Side-chain changes in a minibinder against RimM

The target is the bacterial ribosome maturation factor RimM.

Target sequence: MKDFVCVGEIVKAIGLKGELKLYPLLDYFDGLLDSPYTVWQDGSPVKILRHRPARSCVALMVEGVQSREAAEAMLGRELGFMRGSYVRDDFPVPPGGLAFRYLGRRVVTRGGDEIGRVDEVRLMGGAHMLVVPDGKREILIPAVEPILVRDDRSLEGDLVIDPPEGLLDVEGLQDVQAD

Starting binder: PDVVAELWRVARRLPSDSRIATEIYELLVQYYQAAAEGKGEDYAERMRRKLEEALEALRALAQ

Structure prediction before any mutation:
Amino acid sequence: MKDFVCVGEIVKAIGLKGELKLYPLLDYFDGLLDSPYTVWQDGSPVKILRHRPARSCVALMVEGVQSREAAEAMLGRELGFMRGSYVRDDFPVPPGGLAFRYLGRRVVTRGGDEIGRVDEVRLMGGAHMLVVPDGKREILIPAVEPILVRDDRSLEGDLVIDPPEGLLDVEGLQDVQAD
Amino acid sequence: PDVVAELWRVARRLPSDSRIATEIYELLVQYYQAAAEGKGEDYAERMRRKLEEALEALRALAQ
């Protein structure tokens, strides 16, 4: 679904009473599960009765899923929220915001130089790293101040960066490729 | 010599998914996050020394 943001996938049925094991993705956060914004991949609402940590995953009890057979039917389903929900005033935005909002956006310097578009976001050192293709290589840009000039809840428009010395150094790339 | 700039240049020359590049990016992120949190001159100096040690270790490996 075009406007669906996936935060996890149902990967296992736990026990006999319908408990589900959710494998969390980059934009997963507990606050979503406690909110009215949680939906299945098709946009249908989901009511989380309770949730708890389960090692690297999350164990969920969902209304209407009360048997092992019902839980097994849910395997492979994706859980998340609708993109438009993110900008609502009562959306439970976690500190630093969610990574999905950077994807596809154009990255420009303060001087107006276009770097490229964000192709991927990775988590490195607790920060979102914007991955911008650059020929056969990639430029990784931390979405942190002072590098990312303005980090708001906007889902559109250019991402303005103040690149530190060395980050955009073309000569360095040339030297590596020449070897 | 600006150690931060040199670490950016080293990381930029490596495959972005390499273990060494990942370690450099993580250290650089820690540096920027500490500065943004306003942790004071003593902490900033400790972070700069960590960056200097990392750069020195990388230069030694290149030989």
């Amino acid at each position: 679904m075009k406007d669906f943001v996936c935060v996890g996938e149902i990967v296992k049925a736990i026990g006999l009473k319908g408990e589900l094991k959710l494998y969390p993705l980059l934009d997963y956060f507990d606050g979503l599960l406690d909110s009215p914004y949680t939906v299945w991949q098709d946009g249908s609402p989901v009511k989380i009765l309770r949730h708890r940590p389960a090692r690297s995953c999350v164990a969920l009890m969902v209304e209407g899923v009360q048997s092992r057979e019902a839980a097994e039917a849910m395997l492979g389903r994706e859980l998340g929220f609708m993109r438009g929900s993110y900008v609502r005033d009562d959306f439970p935005v976690p500190p630093g915001g969610l990574a999905f909002r950077y994807l596809g956006r154009r990255v420009v310097t303060r001087g107006g130089d276009e770097i490229g578009r964000v192709d991927e976001v990775r988590l490195m050192g607790g920060a979102h790293m914007l991955v911008v293709p650059d020929g056969k290589r990639e430029i990784l840009i931390p979405a942190v101040e002072p590098i990312l000039v303005r980090d708001d809840r906007s889902l559109e428009g250019d991402l303005v960066i103040d690149p530190p010395e060395g980050l955009l150094d073309v000569e360095g790339l040339q030297d590596v490729q020449a070897d | 010599p600006d150690v931060v700039a040199e670490l950016w240049r080293v990381a930029r020359r490596l495959p972005s998914d390499s273990r060494i590049a990942t370690e450099i990016y993580e250290l650089l992120v820690q540096y920027y996050q500490a500065a943004a949190e306003g942790k004071g001159e003593d902490y900033a100096e400790r972070m700069r020394r960590k960056l200097e040690e990392a750069l020195e270790a990388l230069r030694a490996l290149a030989q």

Every structure here, and every rise, fall or tie in binding, is a computed estimate rather than a measurement.

1. The first substitution is D to H at position 2, in the loop that opens the binder. The aspartate lies near the target's E165, putting like charges close together. The variant is predicted to be an equivalent binder, so the starting design remains the running best. H2 makes no lasting contact with the target. Removing a repulsion might be expected to help, but a charge at an exposed chain end can probably move away or be screened by water at little cost.

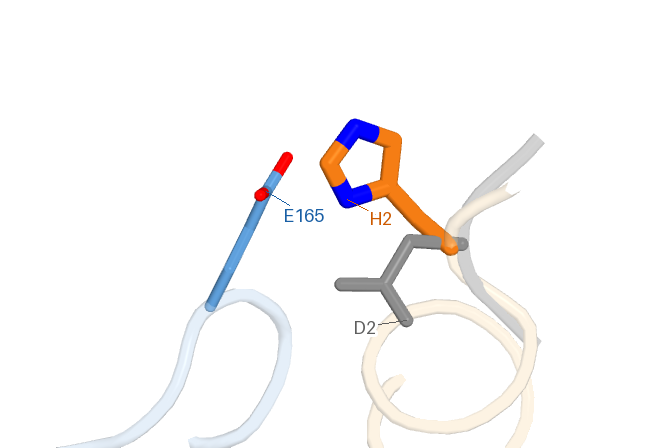
D to H at position 2 near the target's E165, with the old side chain gray, the new one orange and target residues blue. Dashes in these pictures mark polar contacts in a single prediction; the text counts only contacts that most of the models share.

2. Next is W to Y at position 8, in helix 1, where the tryptophan rests against the target's P142, P164, G166 and L167. The substitution makes essentially no difference to predicted complex formation and is not kept. Y8 touches the same residues. Elsewhere, binder Y32 picks up target V144, while binder R13 loses its hydrogen bond to the backbone at target R137. This largely nonpolar patch seems to accept a smaller aromatic ring.

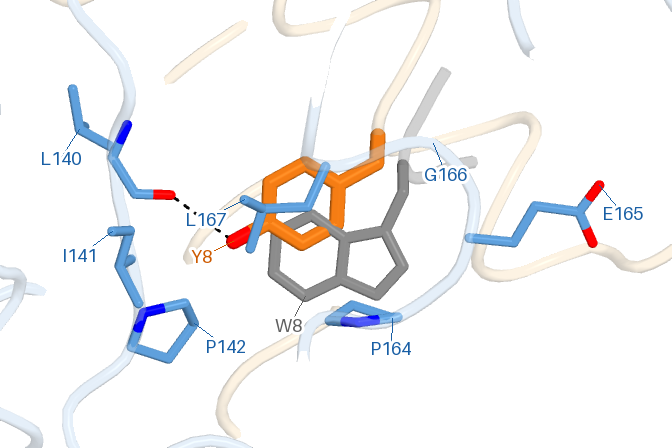
W to Y at position 8, with target residues including P142, P164, G166 and L167.

3. This step tries E to P at position 26, in helix 2. The glutamate lies against the target's M124 and G125. Predicted affinity decreases, and the running best stays as it is. The variant cannot be placed reliably on the target, so there are no new contacts to read. Losing glutamate's flexible, polar side chain may spoil the fit here, and proline, which lacks a backbone NH, may also disturb the helix.

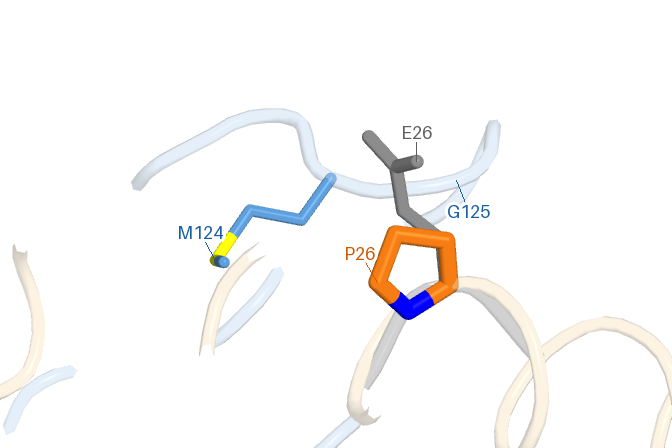
E to P at position 26, beside the target's M124 and G125.

4. Three substitutions go in together: R to N at position 12, L to M at position 14 and Y to R at position 32. Binder R12 forms a salt bridge with target D134 and leans on I139, L14 has a backbone hydrogen bond to target R137, and Y32 covers the target's P146, I147 and P164. The result is a severely impaired binder by prediction, and it is dropped. No trustworthy bound arrangement emerges. Asparagine may be too short to reach D134, and arginine would bring a charge onto the nonpolar surface that Y32 covered, but the blame cannot be pinned on any one change.

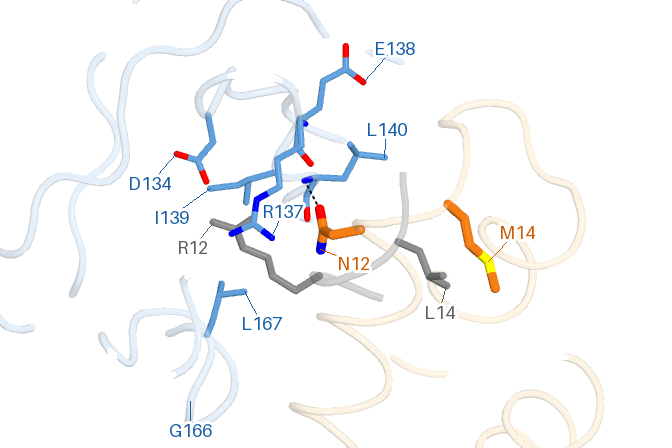
R to N at position 12 and L to M at position 14, with target residues including D134, R137, E138 and I139.

5. Here the substitution is R to L at position 59, in helix 3, where the arginine has no regular contact with the target. The computed consequence for complex formation is a gain, and this variant becomes the running best. L59 stays clear of the target too, so the contacts do not explain the result. Leucine might steady the binder's own helices, but that is conjecture.

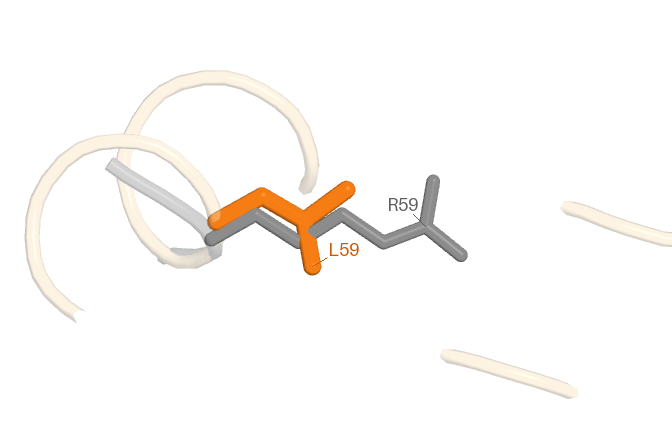
R to L at position 59, with no target residue near enough to be drawn.

6. Back in helix 1 comes A to V at position 5. The alanine sits against the target's E165. Predicted affinity is maintained, and the running best keeps its alanine. V5 touches that same glutamate and finds no other partner. There is apparently room for a branched side chain, but no additional nonpolar surface for it to cover.

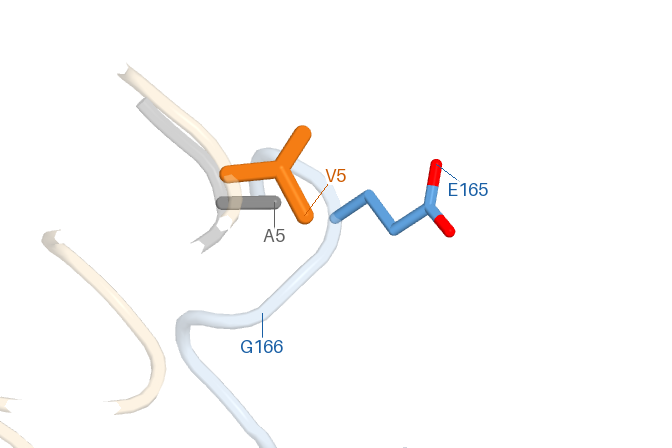
A to V at position 5, next to the target's E165 and G166.

7. This step is P to M at position 15, in the loop between helices 1 and 2. The proline has no consistent partner on the target. The model rates the variant an equivalent binder, and it is not carried forward. M15 only grazes target R137, probably too lightly to matter. Proline's rigidity does not seem essential to this loop either.

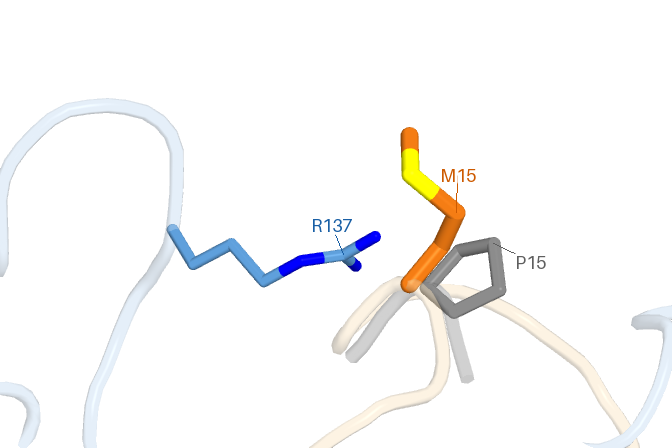
P to M at position 15, near the target's R137.

8. This combination is A to V at position 5, R to K at position 12 and L to H at position 14. In the running best, A5 touches target E165 and L14 just brushes target R137. R12 makes its salt bridge with target D134, rests on D169 and has a backbone hydrogen bond to R137, whose positive charge is also close by. The predicted effect on complex formation is a loss, so the set is discarded. V5 still touches E165, while H14 has no persistent contact. K12 keeps the backbone bond to R137 but gives up D134, instead lying against target L167 and hydrogen bonding to the backbone of L167 and D169. Binder R9 also loses touch with target G166. Since valine alone was neutral in step 6, suspicion falls on positions 12 and 14. The missing D134 interaction is a plausible cause, though the two changes are not separated.

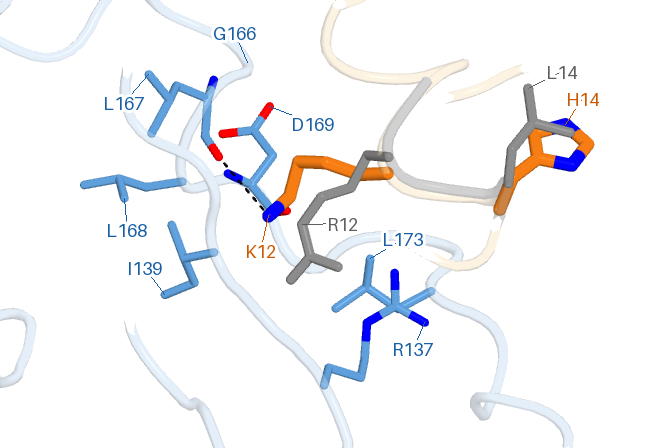
R to K at position 12 and L to H at position 14, with target residues including R137, L167 and D169.

9. Position 26 comes up again, this time as E to I. The glutamate still lies along the target's M124 and G125. Predicted affinity falls sharply, and the glutamate stays. The model finds no dependable way to dock this variant. A hydrophobic residue might look like a natural partner for methionine, but isoleucine branches right beside the backbone and may be awkward in this spot. With proline also losing, the likely common thread is that the site prefers glutamate's unbranched stem, its charged tip, or both.

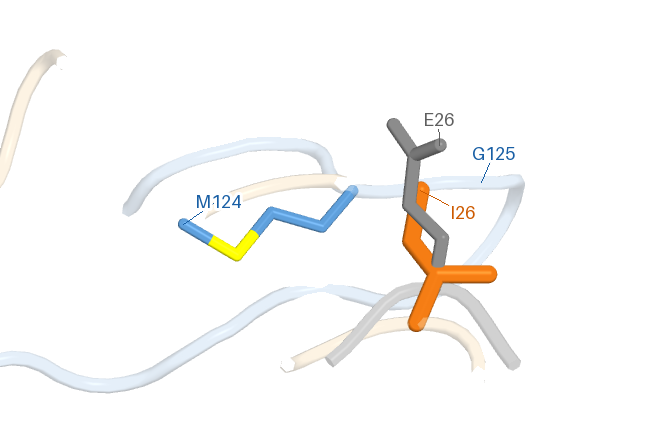
E to I at position 26, beside the target's M124 and G125.

10. The next set is R to K at position 9, R to D at position 12 and L to V at position 14. Binder R9 lies over the target's E165 and G166 and forms a salt bridge with E165. R12 engages the target's D134, R137 and D169 as before, and L14 skims R137. The prediction is for a greatly impaired binder, and none of the changes is kept. The bound position is too uncertain to give contacts. Aspartate at 12 would put a negative charge near D134 and D169, which is an obvious suspect, but the other two substitutions may contribute.

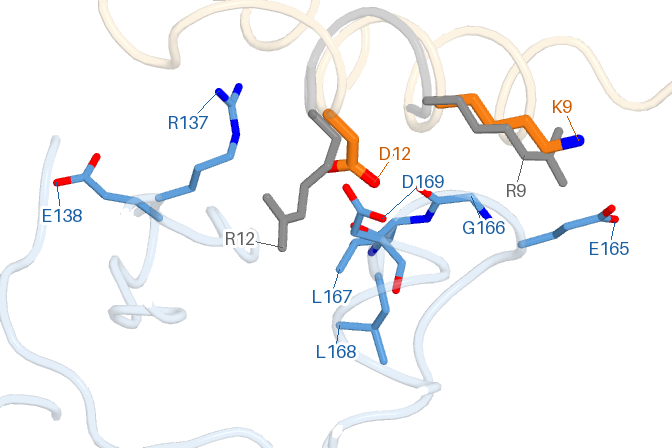
R to D at position 12 and R to K at position 9, laid onto the earlier design's pose, with target residues including R137, E165 and D169.

11. This step makes A to S at position 5, where the alanine touches target E165. Modelled complex formation is about the same, and the running best is unchanged. S5 keeps that contact, with no hydrogen bond showing for its hydroxyl. Alanine, valine and serine all fare alike, which suggests a tolerant position at the rim of the interface.

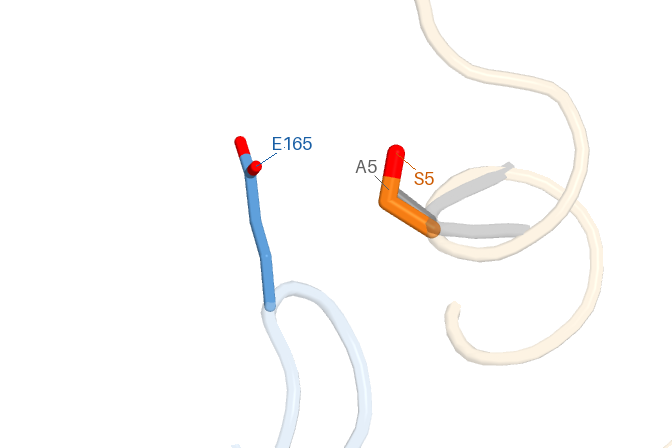
A to S at position 5, next to the target's E165.

12. Now comes W to F at position 8. In the running best, the tryptophan contacts the target's P142, I147, P164, G166 and L167. Predicted affinity increases, making this the running best, with F8 joining L59. The phenylalanine keeps those partners except I147. Binder Y32 gains target V144, and binder V29 loses target P142. The contacts alone do not account for the gain, since tyrosine made much the same ones and only tied, albeit before L59 was added. A compact ring with no polar group may simply suit this proline- and leucine-lined patch better.

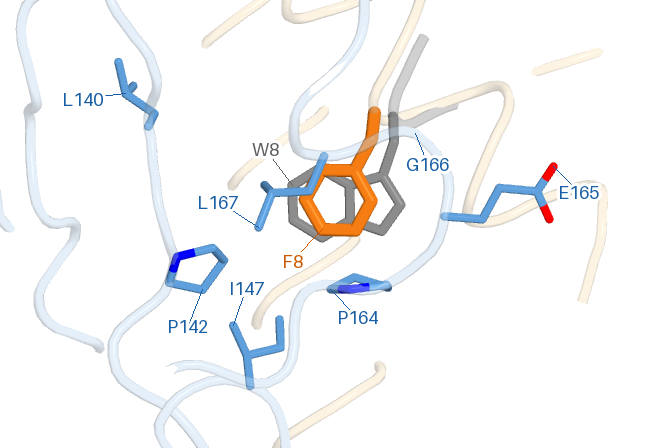
W to F at position 8, with target residues including P142, I147, P164, G166 and L167.

13. The substitution here is R to Y at position 12. The arginine has its salt bridge with target D134, hydrogen bonds to the backbone of E138, rests on I139 and sits near the like-charged R137. This comes out as an equivalent binder in the prediction, so R12 stays. Y12 hydrogen bonds to D134 and lies against the target's R137, E138, I139 and V170, while binder S16 loses contact with target L140. A positive charge therefore seems optional here. Reaching D134 with a hydrogen bond donor may be what counts, which would also fit the lysine in step 8.

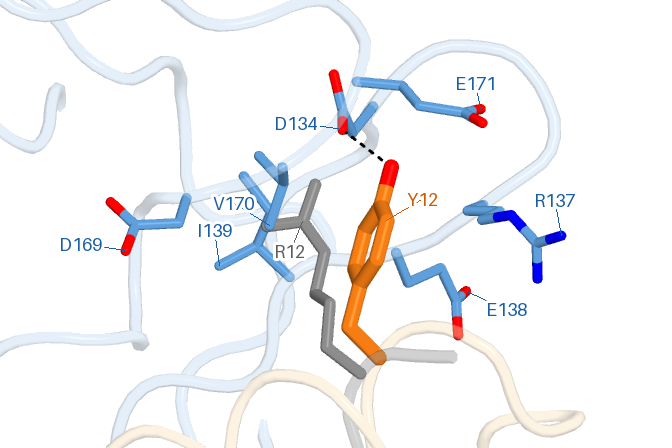
R to Y at position 12, with target residues including D134, R137, E138, I139 and V170.

14. This step combines R to L at position 12, T to S at position 22 and V to L at position 29. R12 has the contacts just described, T22 lightly touches target M124, and V29 sits against the target's G125 and A127. The computed result is a large loss in complex formation, and the running best stands. No credible complex is obtained. Leucine at 12 cannot hydrogen bond to D134, and a larger residue at 29 could crowd the target's backbone. Both are inferences, as none of these substitutions is tested alone.

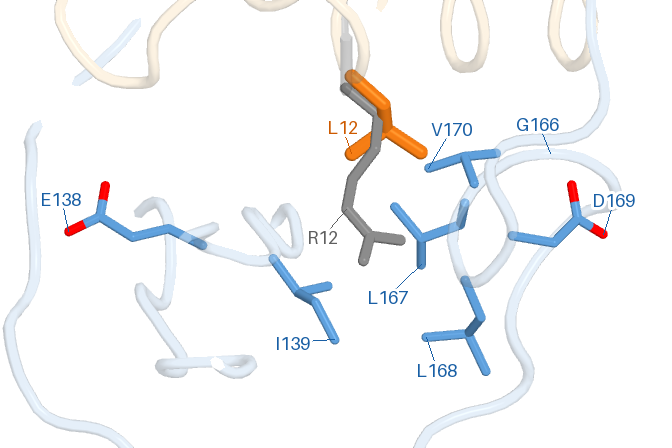
R to L at position 12, laid onto the earlier design's pose, with target residues including E138, I139 and D169.

15. This set is D to R at position 17, Q to L at position 33 and E to A at position 37. D17, in the loop after helix 1, just reaches target R122. In helix 2, Q33 skims the target's G125, G126 and A127, and E37 has no stable contact. The variant's predicted affinity rises, and it becomes the running best. R17 forms a salt bridge with target E120 and lies against R122 despite their like charges. L33 settles onto the target's G126 and V144, while A37 remains out of contact. Binder T22 now rests properly on target M124, and V29 regains target P142. The new charge pair and the added nonpolar contact are both plausible contributors, and shedding acidic residues may help against an acidic target surface, but the credit belongs to the set.

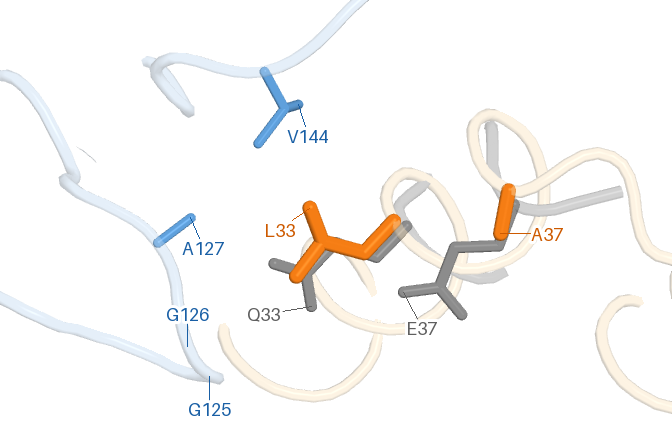
Q to L at position 33 and E to A at position 37, with the target's G125, G126, A127 and V144.

The best design overall is the one from step 15, which carries F8, R17, L33, A37 and L59. It is predicted to bind far better than the start, and its interface is modelled with confidence.

Final binder: PDVVAELFRVARRLPSRSRIATEIYELLVQYYLAAAAGKGEDYAERMRRKLEEALEALLALAQ

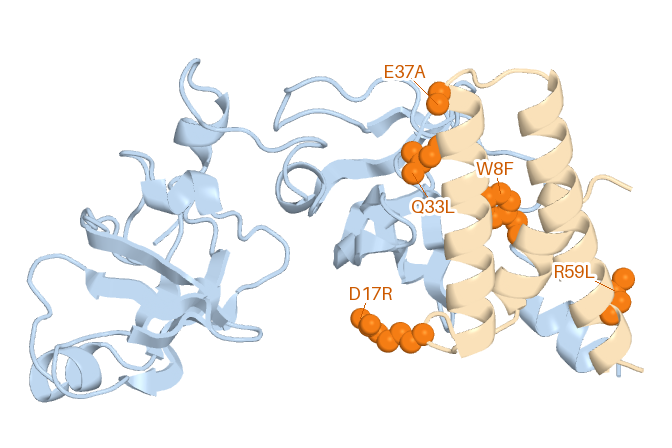
The whole final complex, with the target pale blue, the binder pale orange and side chains that differ from the start as orange spheres.

Against RimM, the predictions favor a nonpolar center with polar contacts around it. Binder position 8 wants an aromatic ring on the target's P142, P164, G166 and L167, with phenylalanine the best of those tried. Helix 2 supplies the rest of the center in the final model: Y25 covers target M124, M129 and L140, V29 meets G125, A127 and P142, Y32 covers V144, P146 and I147, and L33 meets G126 and V144. These helix 2 preferences are less certain, because Y25 is never varied and the others change only in combinations.

Around that center, the predictions favor a long hydrogen bond donor at binder position 12 that reaches target D134, with arginine and tyrosine about equal. The best design also pairs binder R9 with target E165 and binder R17 with target E120, while binder S16 hydrogen bonds to the target's R122 and E138. Positions 2, 5 and 15 tolerate the changes tried without gaining from them, and leucine at 59 helps from outside the interface.

The clearest things to avoid are proline and isoleucine in place of binder E26, beside the target's M124 and G125. Asparagine, lysine, aspartate and leucine at position 12 also deserve caution, since each appears only in a combination predicted to bind less well.